The binder covers a patch of peptide-methionine (R)-S-oxide reductase from Rhabditida that is built from several loops and a few strands. Aromatic side chains dot this surface, with charged ones among them.

The target sequence, possibly a single domain of the enzyme: MLNQNPPGPDDVGLKKLGEVKNPKEVSPSEWKKVLPAETYEVARNAGTEAPFSGAYDKFFEKGRYVCLCCGAELFNSDSKYWSGCGWPAFSKSVDNDLNIVRIEDNSHGMKRVEVRCKKCDAHLGHVFDDGPKETGERYCINSVCMAFEKKED

The starting design, an 80-residue minibinder: NKEEKLKKESKKLYKKYRKLILEINEKYADDPEKILEYAEILSEILGGVDLEGGEDIVLSEEEIKKLKEANKIAEKLLKE

Here is the predicted structure of the unmutated complex.
Amino acid sequence: MLNQNPPGPDDVGLKKLGEVKNPKEVSPSEWKKVLPAETYEVARNAGTEAPFSGAYDKFFEKGRYVCLCCGAELFNSDSKYWSGCGWPAFSKSVDNDLNIVRIEDNSHGMKRVEVRCKKCDAHLGHVFDDGPKETGERYCINSVCMAFEKKED
Amino acid sequence: NKEEKLKKESKKLYKKYRKLILEINEKYADDPEKILEYAEILSEILGGVDLEGGEDIVLSEEEIKKLKEANKIAEKLLKE
Repeated sequence: MLNQNPPGPDDVGLKKLGEVKNPKEVSPSEWKKVLPAETYEVARNAGTEAPFSGAYDKFFEKGRYVCLCCGAELFNSDSKYWSGCGWPAFSKSVDNDLNIVRIEDNSHGMKRVEVRCKKCDAHLGHVFDDGPKETGERYCINSVCMAFEKKED
Repeated sequence: NKEEKLKKESKKLYKKYRKLILEINEKYADDPEKILEYAEILSEILGGVDLEGGEDIVLSEEEIKKLKEANKIAEKLLKE
């Protein structure tokens, strides 16, 4: 299994476009130009990250997780725990889904709740009700959809 | 029937696994190196099985065997 260096703030796709632009108005071809290929496929093109393959599955540094596409703040390391399922997991989002939308997902013969970035509509993953007692929730998120900003000091 | 049996067994094993993982997280909350060690062990056993899941998960017979082994190992790791 390849361990990749996690993307940082300078890897955020919208920053690479160099414009102050509404992220929902960025075209698929523009996203494809600035996002890593796997991020584009998962976040924009209905792909799925392989389990146990992502940079953040076994990553527990203090900091915050932002949307790799647009930079919206999504999760804090304080809510991150080891999911055992091959995907990074969080027990809660920043400010009760400030930048997250939940969408019913009945694909694959299962009833799931998809989570997307509220600012740019990037697919992020799913949320489940089998999480730690604090919230009861498990946000199961594709690593390739997130960048990490390490907390200073 | 066979389909219902697989669904019931998948759900039972998955619920047990989720509980064991939460117990490991609680026990080793202050020991991230131990969590990483255990993550490596369990990921090797599970070998790409998609456990994103939820209650309605249905696993193949091969995936059930892997999850049974993972549950056994997780119980052992909790005793360390």

Two binder helices lie around the target's W82, and the loop after them reaches toward the target's W87 and R112. All structures and binding changes here are computed, reflecting a model's assessment of each interface rather than measurements. Each round mutates the incumbent, the best design so far.

Q: What do E40K and G48E do together?

A: Predicted binding is essentially unchanged, so the incumbent stays. Binder E40, on the second helix, forms a salt bridge with target K58, which lysine only grazes. In the loop, E48 stays at the fringe of target P51. The salt bridge seems dispensable, unless the other mutation compensates.

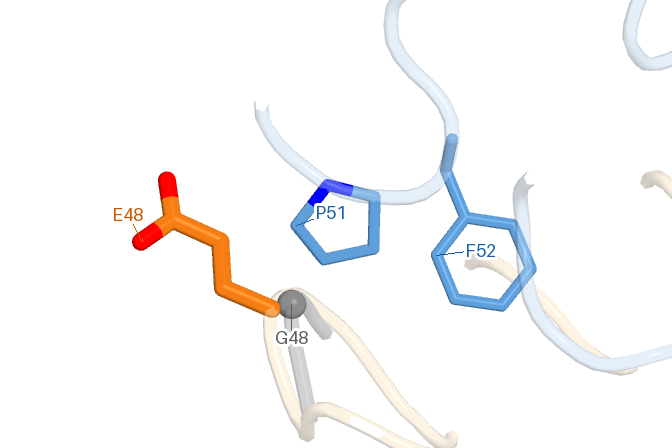
G48E near target P51 and F52, with the old side chain gray, the new one orange and target residues blue. These views use one predicted model apiece and draw its polar contacts as dashes; some don't hold up in repeat predictions, and the text doesn't count them.

Q: How about L22F with E52F?

A: The pair is predicted to diminish binding. On the first helix, F22 keeps target G131 and P132 but loses Y81. Binder E52 sits in a pocket of target W87, H126, F128 and C140. Phenylalanine touches the same walls but cannot make the salt bridge to R112 or the hydrogen bond to H126. Either mutation could be responsible.

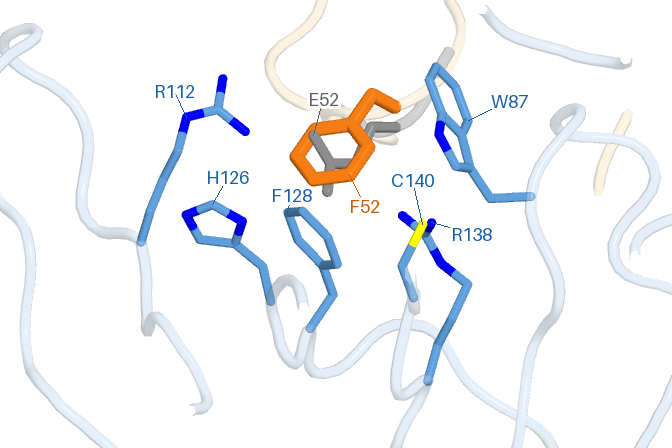
E52F among target W87, R112, H126, F128, R138 and C140.

Q: What happens with G54M?

A: It ranks lower. The loop glycine skims target F128 and R138, and methionine adds only a brush with D130, while binder D56 settles against target M110. The contacts don't explain the decline, though the loop may need glycine's flexibility.

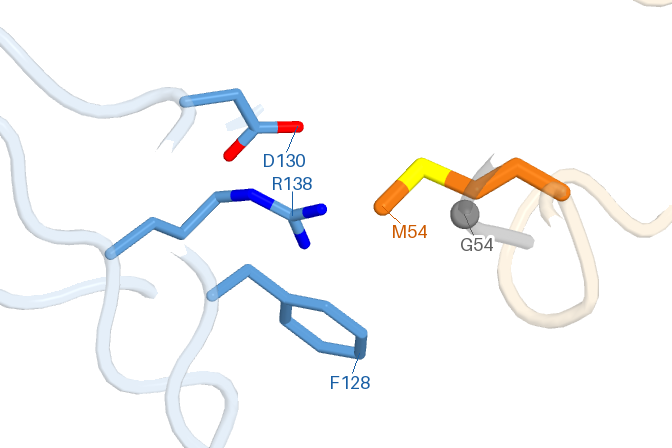
G54M near target F128, D130 and R138, with the old binder laid onto the new pose.

Q: And I21L with L46P?

A: This variant is predicted to bind worse. Binder I21 lies across target W82, S83 and G84, whereas leucine reaches only W82, and binder Y17 loses its hold on G84. Proline gives up L46's contact with target F52 and may also distort the second helix.

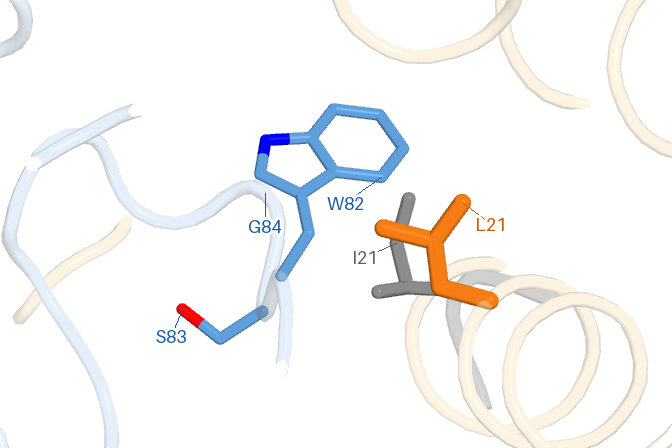
I21L beside target W82, S83 and G84.

Q: What comes of N25S and E52D?

A: The design ranks far lower, and the model cannot place it reliably, so its contacts are unknown. In the incumbent, binder N25 rests on target Y81 and W82 and hydrogen-bonds to the W82 backbone, while E52 reaches R112 and H126. Both replacements are shorter and may fall short of those partners.

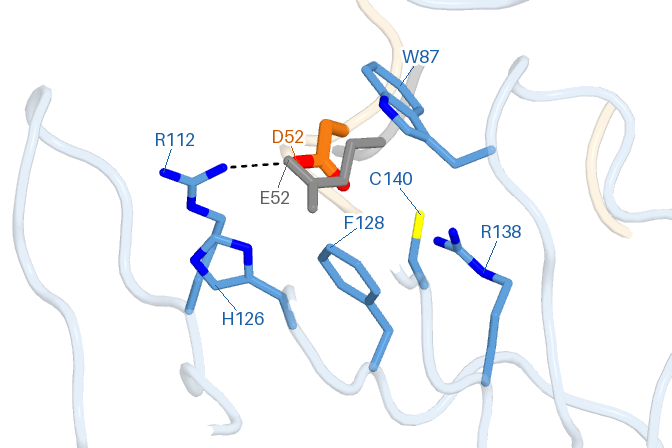
E52D with target W87, R112, H126, F128, R138 and C140.

Q: How do L46F and I57T fare?

A: Together they are predicted to weaken binding. F46 meets target F52 as leucine does, and loop position 57 remains marginal to target M110. However, binder E52 loses F128, C140 and its backbone hydrogen bond to R138, suggesting that the loop shifts in the pocket.

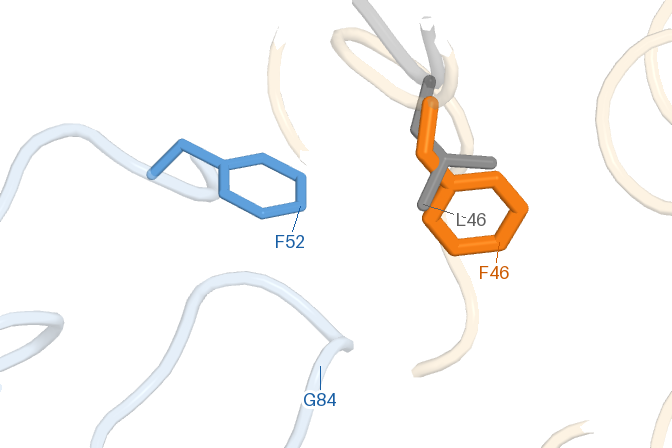
L46F near target F52 and G84.

Q: What about S43A with D50V?

A: The pair ranks lower. On the second helix, alanine still touches target F52 but lacks the hydroxyl that bonds to K58. In the loop, V50 only brushes target W87 and loses aspartate's faint contact with P51. Binder E52 again lets go of R138 and C140.

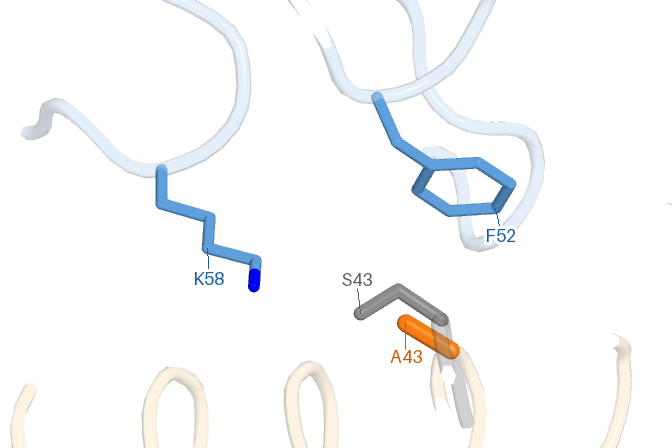
S43A beside target F52 and K58.

Q: And S43A with G53N?

A: Predicted binding falls. Where the loop glycine hardly engages the target, N53 lies against M110 and hydrogen-bonds to R112. A43 forfeits the bond to target K58, which may outweigh those gains, though the two effects can't be separated.

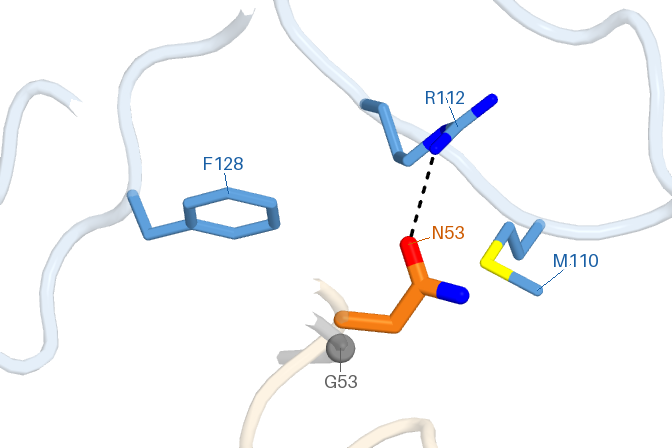
G53N near target M110, R112 and F128.

Q: What does G53Q do alone?

A: It is predicted to bind worse. Glutamine reaches target M110 but makes no bond to R112. Next door, binder E52 loses its R112 salt bridge and its contacts with R138 and C140. This longer, neutral side chain seems to unsettle its neighbor.

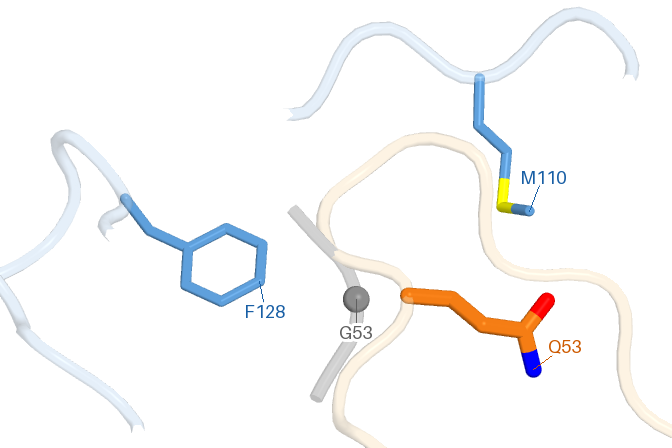
G53Q beside target M110 and F128.

Q: What is the effect of Y17N and D56E?

A: They rank below the incumbent. On the first helix, Y17 covers target G84 and hydrogen-bonds to its backbone, while the smaller asparagine scarcely reaches it. E56 gains contact with target M110, but binder R18 loses its salt bridge to D130. Uncovering G84 is one plausible cost.

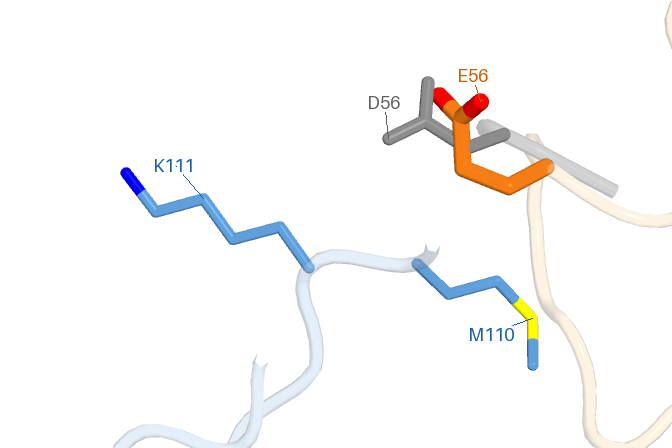
D56E near target M110 and K111.

Q: How does L51F turn out?

A: It is predicted to diminish binding. Both side chains rest on target C85, but with phenylalanine the adjacent binder E52 loses F128 and its hydrogen bond to H126, gaining a backbone bond to R112. The ring's bulk probably nudges the loop out of position.

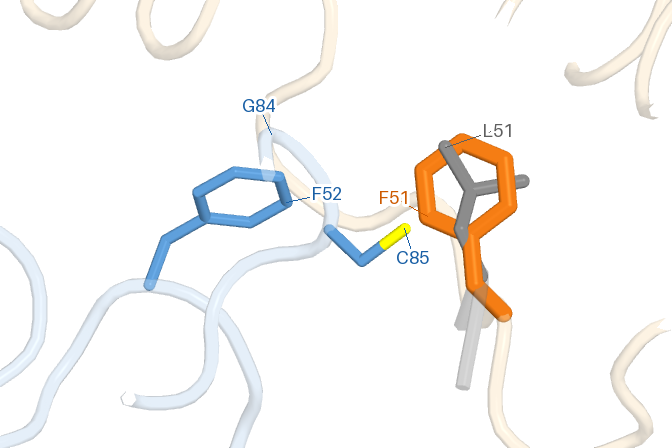
L51F near target F52, G84 and C85.

Q: What follows from L36I with S43A?

A: The variant ranks lower. On the second helix, I36 keeps target F60 but drops leucine's contact with K58, and A43 cannot bond to K58 either. Every pairing with S43A has fallen behind, which casts suspicion on it without isolating it.

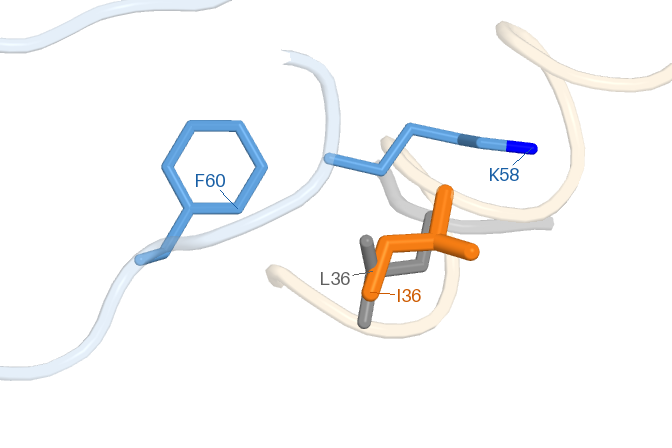
L36I beside target K58 and F60.

Q: What does V49I do?

A: It is predicted to boost binding and is carried forward. Like valine, isoleucine only skirts target P51 and F52. Nearby, though, the backbones of binder L51 and E52 now hydrogen-bond to the backbone of target C85, even as binder R18 loses its D130 salt bridge. The extra carbon may act indirectly, by shaping the loop.

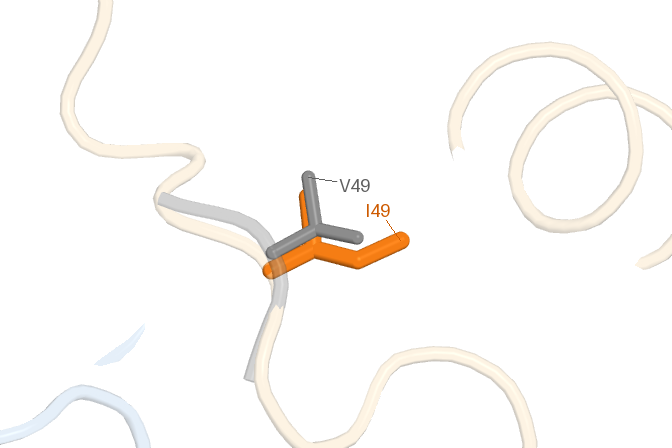
V49I, with no target residue close enough to be drawn.

Q: What about Y17W with E52M?

A: The pair is predicted to bind better and becomes the incumbent. W17 preserves the hydrogen bond to target G84 and extends onto W82. M52 sacrifices the polar bonds to R112 and H126 but stays against W87, H126 and F128, with its backbone bonds intact. A flexible, nonpolar chain plausibly suits an enzyme that acts on oxidized methionine, but the tryptophan could equally account for the gain.

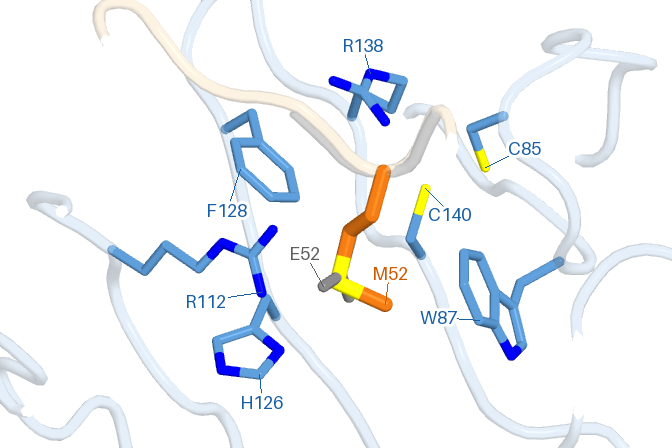
E52M among target C85, W87, R112, H126, F128, R138 and C140.

Q: How do L36I and G53D fare together?

A: They rank higher, and both are kept. I36 again holds target F60 without K58. D53 lies against target M110 and forms a salt bridge with R112, the partner binder position 52 gave up. Binder Y14 and R18 also make new hydrogen bonds to target D130, and R18 leaves the like-charged R138. The salt bridge is the likelier benefit, though neither mutation is tested alone.

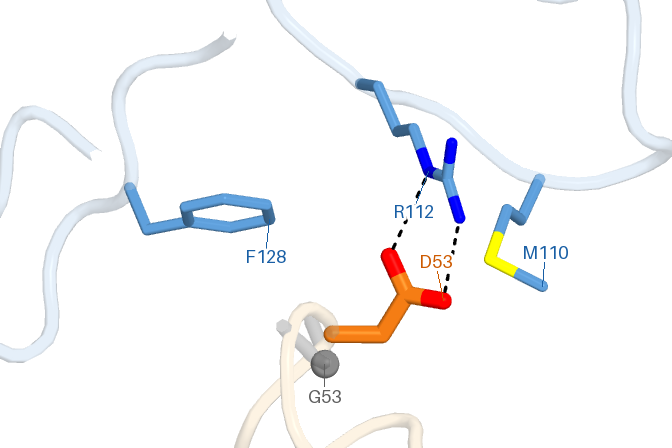
G53D near target M110, R112 and F128.

Q: And M52L with D53N?

A: Predicted binding drops, and the incumbent stands. Leucine touches target W87, F128 and C140 just as methionine does. N53 keeps M110 but trades the R112 salt bridge for a neutral hydrogen bond, and binder S43 loses target K58. The missing charge may matter, but so may leucine's branched shape.

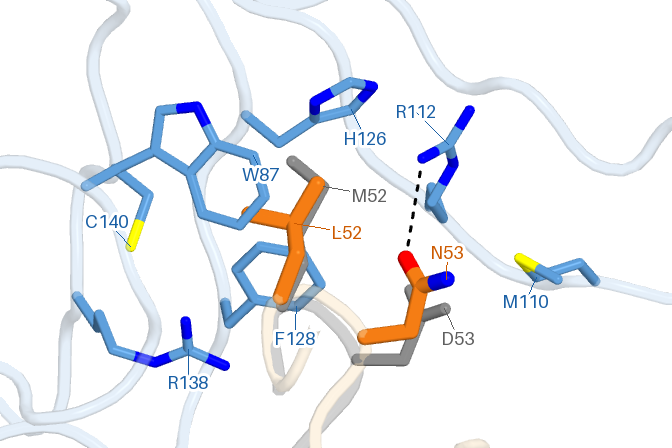
M52L and D53N with target W87, M110, R112, H126, F128, R138 and C140.

The best design carries Y17W, L36I, V49I, E52M and G53D. It ranks far above the start, with a confidently predicted interface.

Its sequence: NKEEKLKKESKKLYKKWRKLILEINEKYADDPEKIIEYAEILSEILGGIDLMDGEDIVLSEEEIKKLKEANKIAEKLLKE

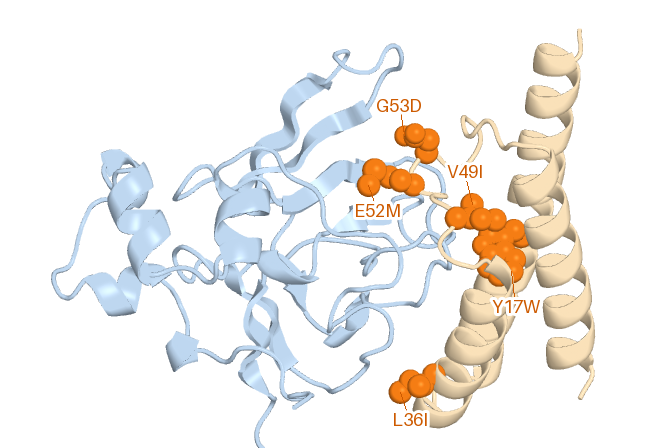
The final complex, with the target pale blue, the binder pale orange and side chains that differ from the start as orange spheres.

For this target, the predictions favor a first helix that covers its W82 to G84 stretch, with a large aromatic at binder position 17, isoleucine at 21 and asparagine at 25 to bond to the backbone. On the second helix, they favor aliphatic side chains at 36 and 46 against target F60 and F52, and serine at 43 for K58.

In the binder's loop, the favored pattern is isoleucine at 49, leucine at 51 against target C85, methionine at 52 in the pocket by W87 and F128, and a short acid at 53 facing R112. They disfavor glutamine at 53, methionine at 54 and phenylalanine at 51, each tested alone. More tentatively, since these come only in pairs, they argue against shrinking 17, 25 or 43, proline or phenylalanine at 46, asparagine at 53, and aspartate, phenylalanine or leucine at 52.